The target is the N-terminal domain of a Streptomyces resolvase.

Target sequence: MSTARDTAVLYVCAERSPGNPGVAAERAEQEGKEFAEARNLGVVETIRDPYGEVDPQARMGWQKVRRMAVRREICTVIVRWPSAISPDHETRYTEIAALQENGVRVLFSWAPLAEGPVQ

Starting minibinder sequence: MSKEEQKAAWRRGIRELDRAIKEYQRRVERLEGVDTPAGKLRKRILAAADALAFRMFKEIFLS

This is the structural model for those sequences.
Amino acid sequence: MSTARDTAVLYVCAERSPGNPGVAAERAEQEGKEFAEARNLGVVETIRDPYGEVDPQARMGWQKVRRMAVRREICTVIVRWPSAISPDHETRYTEIAALQENGVRVLFSWAPLAEGPVQ
Amino acid sequence: MSKEEQKAAWRRGIRELDRAIKEYQRRVERLEGVDTPAGKLRKRILAAADALAFRMFKEIFLS
């Protein structure tokens, strides 16, 4: 008997607002879970990193995402904005390519792939 | 064209894309004009450009 849903991790690394320091992270998490539900993806873990470290490989949470990918525990990483991975586009793409080498895709909930209307 | 010339050209193009995506993100955060047909079209164009930029990155940097 096989699982009905593909597995995903939801990765959150959101800038803190001076007035509402946790709200961006909470919105990214809520939107990411809704994004996963709409696509029948089973979120096995939500991983948060504090905002500020620009090198993703120096972040404890992103290190865990990479380990889960190497171990084939997930098929998808959900992120809201590309900048959550890195503000540097070359670094960001290097990380995405490394995940793809392990069969793990990255989906961005800010700009989902073209979707037909709901029936 | 040499690998280094391809990398330099890619980096020039990506700066403009990065600026455009950052501006789009700021509009989303300010709730300005993103749910209009023009805003939705911009979103699709930027997402497609980002996907193309990633494909080119793999060919130029990781091949």

All structures and binding effects described here are model predictions, not experimental findings.

## Mutant 1: K43Y/F54I

If the binder undergoes K43Y/F54I, its complex with the target is predicted to form far less readily. In the starting design, binder K43 hydrogen-bonds to the backbone of target W110 and lies against W110 and A111, while binder F54 covers target Y93, I96, A97 and Q100. The mutant cannot be placed reliably, and neither edit can be blamed alone. The starting design remains the incumbent, the best design so far.

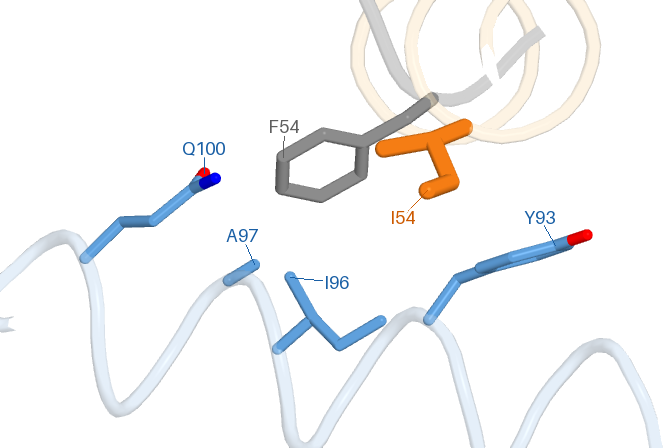
F54I beside target Y93, I96, A97 and Q100, with the old side chain gray, the new one orange and target residues blue. Throughout, dashed lines are the polar contacts of just the one model drawn; a bond that most other predictions lack is treated as absent in the text.

## Mutant 2: D50Y

For the binder carrying D50Y, predicted association is strongly disfavored relative to the incumbent. Binder D50 hydrogen-bonds to target Y93. The much larger tyrosine may not fit here, although the mutant's structure is too uncertain to confirm crowding. The edit is dropped.

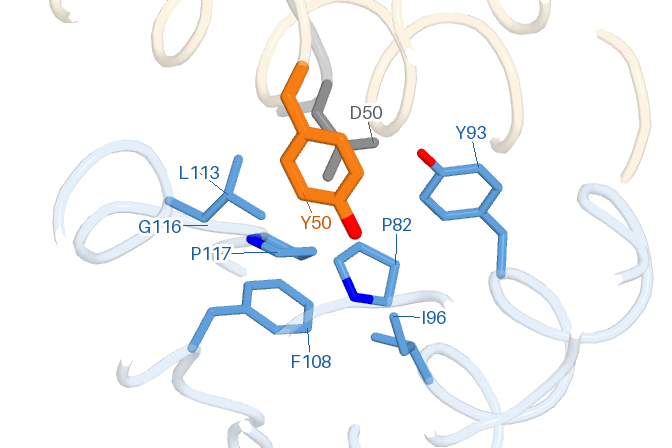
D50Y among target residues including P82, Y93, I96, F108 and L113.

## Mutant 3: W10H

In the W10H mutant, the binder's modelled hold on the target is far weaker, so tryptophan stays. Binder W10 rests against target H89, E90 and Y93. No dependable arrangement emerges with histidine, whose smaller, more polar ring probably cannot cover the same helical surface.

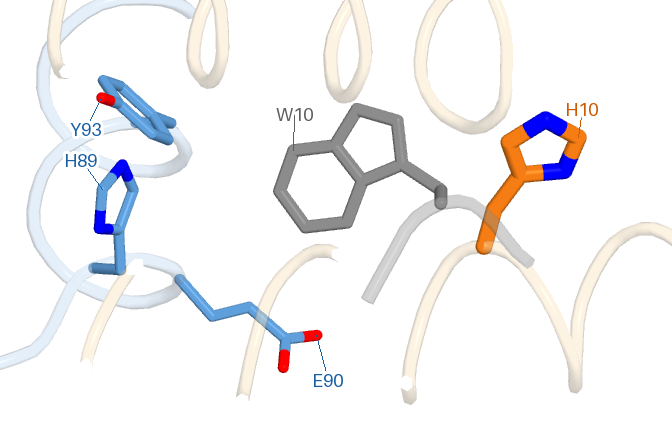
W10H with target H89, E90 and Y93.

## Mutant 4: F57L

The F57L edit is computed to be strongly destabilizing for binding and is discarded. Binder F57 lies across target E90, Y93 and T94, whereas the leucine's contacts cannot be assigned with confidence. Since leucine is also hydrophobic, the ring's size or flat shape likely matters.

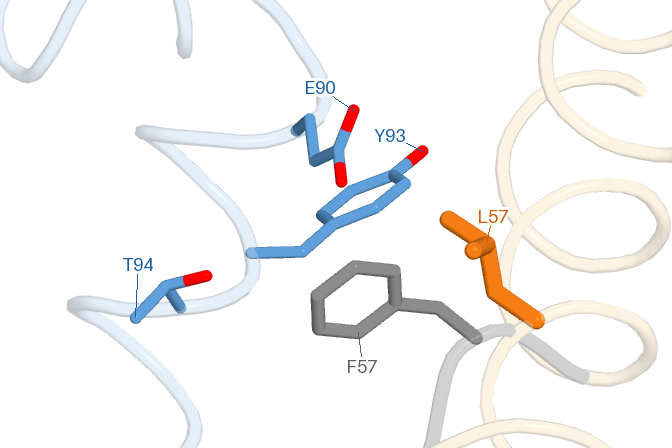
F57L overlaid on the earlier design's pose, with target E90, Y93 and T94.

## Mutant 5: K22M/A51E

With K22M/A51E in this binder, predicted binding goes up, and the mutant becomes the incumbent. Binder position 22 has no persistent target contact before or after, while E51 reaches target L113, which alanine did not steadily touch. Target W81 exchanges binder Q25 and V28 for I21 and D50. Binder Q25 moves onto target W110, and binder A53 leaves target Y93. The longer side chain at 51 may help, but the gain belongs to the pair.

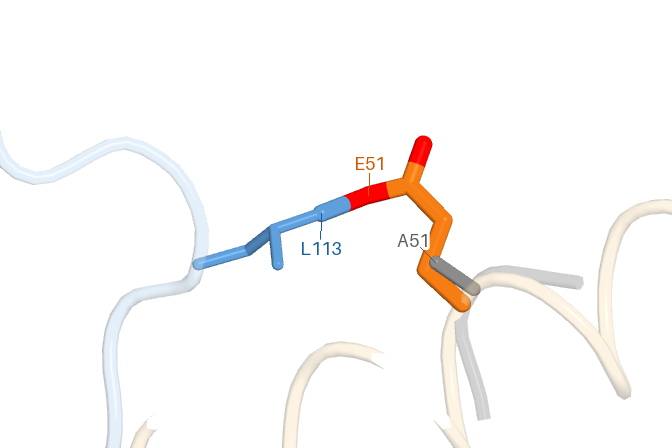
A51E beside target L113.

## Mutant 6: K43H/E51Q

If the incumbent undergoes K43H/E51Q, the complex is expected to form less readily. Binder H43 preserves the lysine's contacts with target W110 and A111 and adds L113, which binder Q51 releases. The binder shifts, gaining a hydrogen bond from its E29 to target W81 but losing the salt bridge from its D18 to target R92, along with packing by its I14 and I21. These losses may outweigh the gains. Neither edit is isolated, and neither is kept.

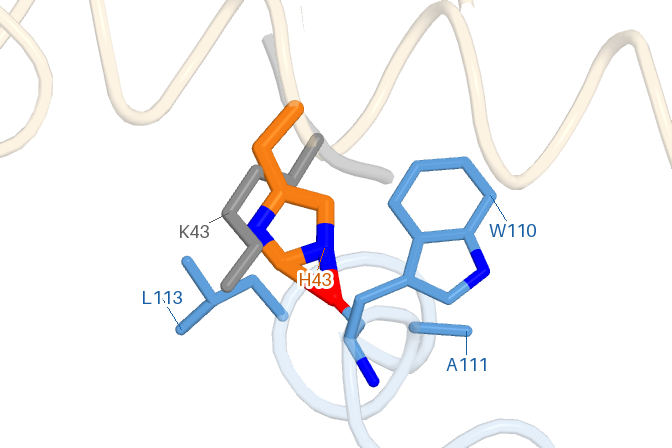
K43H with target W110, A111 and L113.

## Mutant 7: D50H/E51A

For the binder carrying D50H/E51A, modelled association is heavily disfavored, and the incumbent stands. Before the edits, binder D50 touches target W81 and hydrogen-bonds to Y93, while binder E51 meets target L113. The mutant has no trustworthy placement. A bulky ring at 50, a shortened side chain at 51, or both could be responsible.

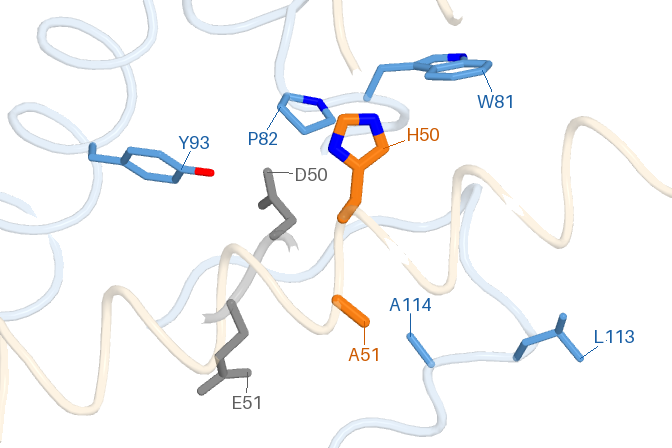
D50H/E51A with target W81, P82, Y93, L113 and A114.

## Mutant 8: E29Q

In the E29Q mutant, the predicted hold on the target is much weaker, so glutamate is retained. Binder E29 only grazes target R27, and the mutant's binding geometry is unresolved. Removing a negative charge near arginine could cost electrostatic attraction, but so slight a contact does not explain the size of the effect.

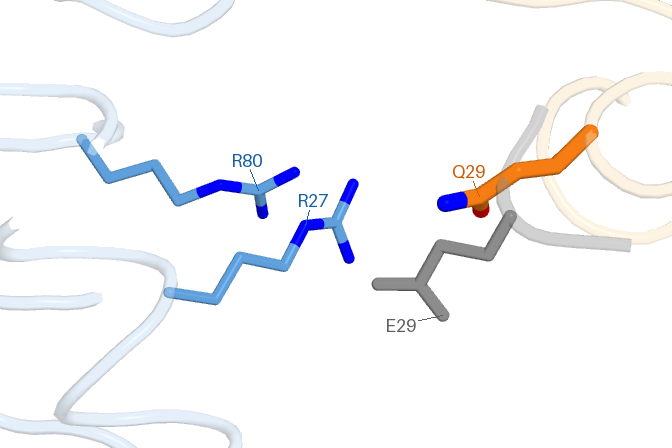
E29Q superimposed on the earlier design's pose, with target R27 and R80.

## Mutant 9: L62A

For L62A, the computed verdict is severe destabilization of binding, and the edit is rejected. Binder L62 merely brushes target A97, and the alanine mutant cannot be positioned reliably. The contacts do not account for the loss, though leucine might support the binder's own fold.

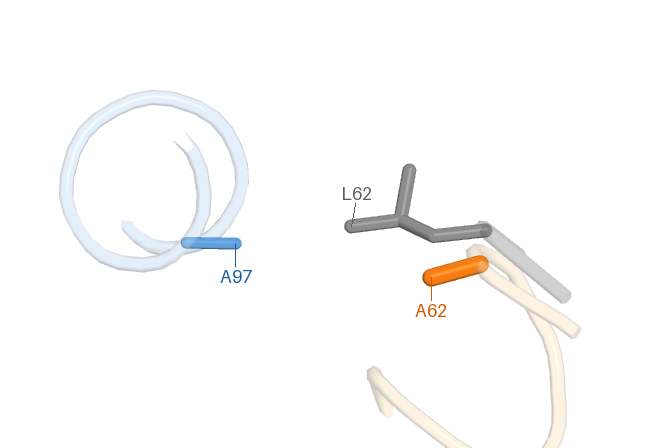
L62A beside target A97.

## Mutant 10: D50N

Making D50N raises predicted binding, and the edit joins the incumbent. Binder N50 stays against target W81 but gives up the aspartate's hydrogen bond and packing with target Y93. On the binder's first helix, D18 gains a hydrogen bond to target Y93, and R11 and R15 settle against target E90 and H89, respectively, while binder W10 and I14 lose some packing. A neutral amide of similar size may be cheaper than a carboxylate to shield from water among aromatic rings.

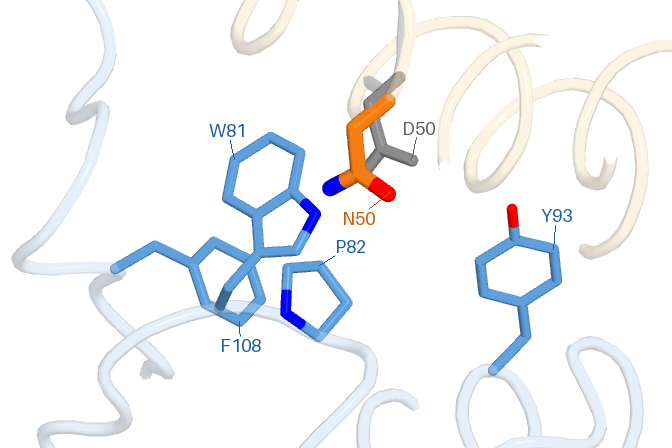
D50N with target W81, P82, Y93 and F108.

## Mutant 11: R15H/Q25S

If the binder undergoes R15H/Q25S, the complex is predicted to form much less readily, so neither edit advances. Binder R15 leans on target H89, which histidine scarcely reaches. Binder Q25 spans target W81 and W110 in the incumbent, whereas serine makes no lasting contact. Lost reach at either position may be the cause, despite renewed packing by binder W10 and I14.

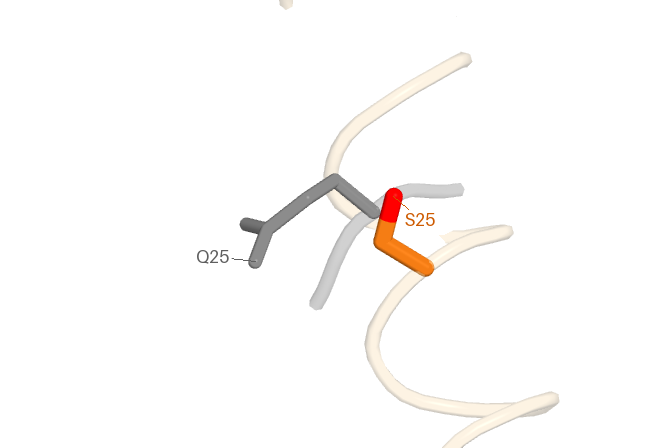
Q25S with the old binder laid onto the new pose and no target residue near enough to draw.

## Mutant 12: V28E

For the binder carrying V28E, computed association is favored over the incumbent, which it replaces. Binder V28 rests against target W110, and glutamate instead forms a hydrogen bond with that residue. Binder W10 also regains target H89 and Y93, and binder I14 regains H89, although binder D18 loses its bond to Y93. The gain plausibly reflects the new polar contact together with reseating of the first helix.

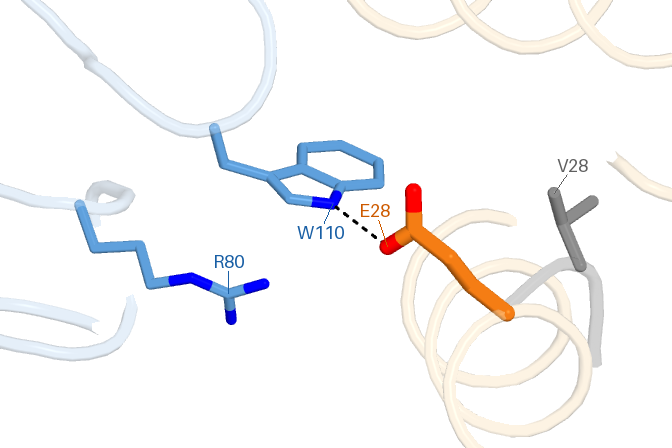
V28E with target R80 and W110, the old binder overlaid on the new pose.

## Mutant 13: A53M

In the A53M mutant, the binder's hold is predicted to be far weaker, and alanine stays. Binder A53 has no consistent contact in the incumbent, while methionine reaches target Y93. Other contacts appear, including a salt bridge from binder E29 to target R27, but binder W10 and I14 both leave target H89, and W10 also leaves Y93. The added bulk may displace this part of the first helix.

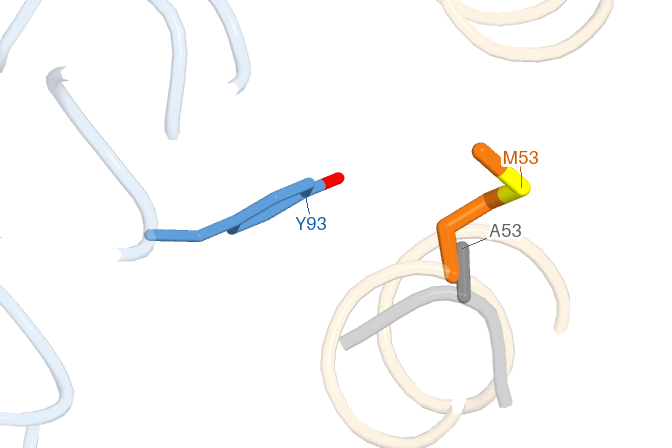
A53M beside target Y93.

## Mutant 14: E51K

The E51K edit is modelled as sharply destabilizing for binding and is not retained. Both side chains lie against target L113, but in the mutant binder K58 loses its packing with target A97 and its hydrogen bond to Q100. Reaching L113 therefore seems insufficient. The charge reversal may disturb K58, two turns along the same helix.

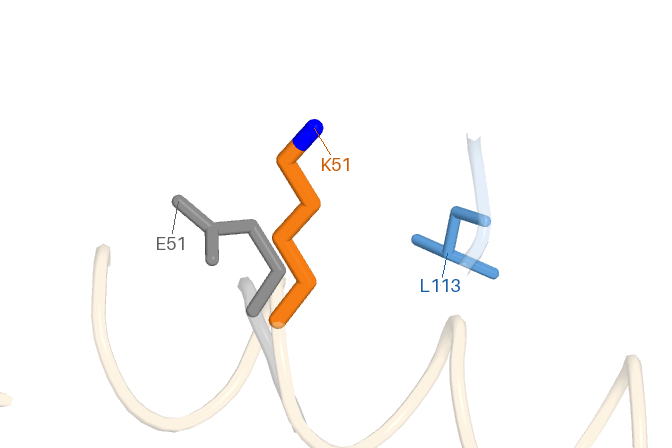
E51K beside target L113.

## Mutant 15: A48S

With A48S in this binder, predicted binding stays about level, and the incumbent is unchanged. Alanine and serine alike only skim target L113, suggesting that this peripheral site accepts either small residue. A salt bridge appears between binder E28 and target R80 without evident benefit.

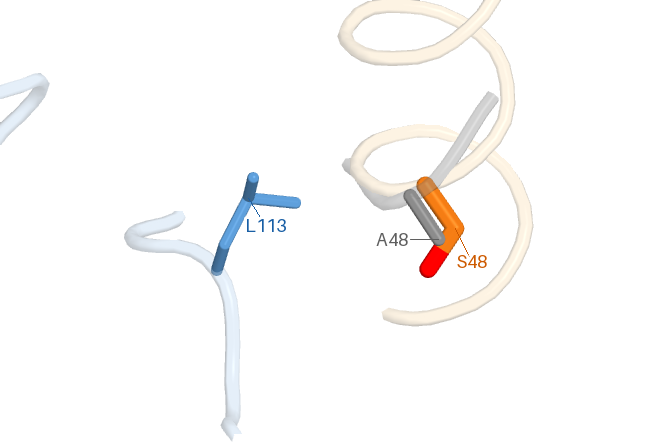
A48S beside target L113.

## Mutant 16: N50D

If the binder undergoes N50D, the complex is expected to form far less readily, so asparagine is kept. In the incumbent, binder N50 contacts target W81 and hydrogen-bonds to Y93. Aspartate keeps that bond, packs against Y93 and adds a salt bridge to target R92, but leaves W81. Binder A47 and F57 also lose target A111 and T94, respectively. Together with D50N, this suggests that the site prefers a neutral amide even when a salt bridge is available.

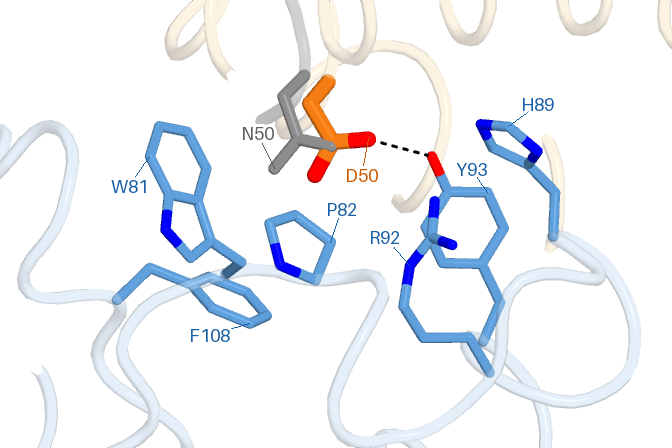
N50D with target W81, P82, H89, R92, Y93 and F108.

## The best design and the target's preferences

The best design carries K22M/V28E/D50N/A51E and is predicted to bind far better than the starting design, with a confidently modelled interface.

Final sequence: MSKEEQKAAWRRGIRELDRAIMEYQRREERLEGVDTPAGKLRKRILAAANELAFRMFKEIFLS

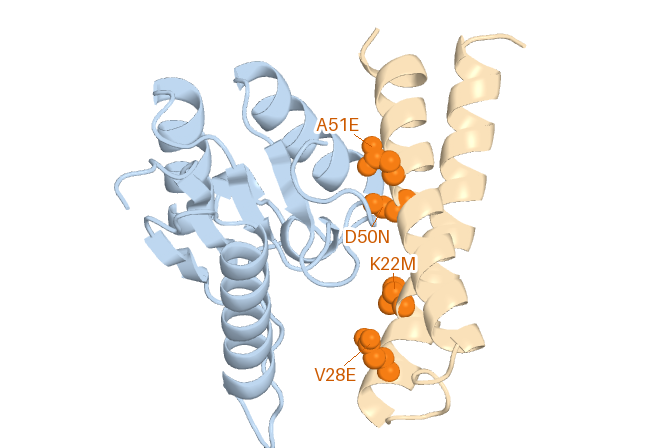
The whole final complex, with the target pale blue, the binder pale orange and side chains that differ from the start as orange spheres.

The predictions favor large aromatics on the target helix around Y93: binder W10, F57 and probably F54, which is only edited in a pair. Binder I14 and F61 add packing, and R11, D18 and K58 make polar contacts with target E90, R92 and Q100, respectively, although these binder positions are untested.

Around target W81, W110 and L113, the predictions favor a compact neutral amide at binder position 50, a hydrogen-bonding glutamate at 28, and glutamate over lysine at 51. Paired edits give weaker support for keeping binder Q25 and K43 against target W110.

They disfavor smaller replacements for the binder's aromatics, added bulk at 50 or 53, and the peripheral edits E29Q and L62A. An extra salt bridge does not by itself improve predicted binding, particularly when existing packing is lost.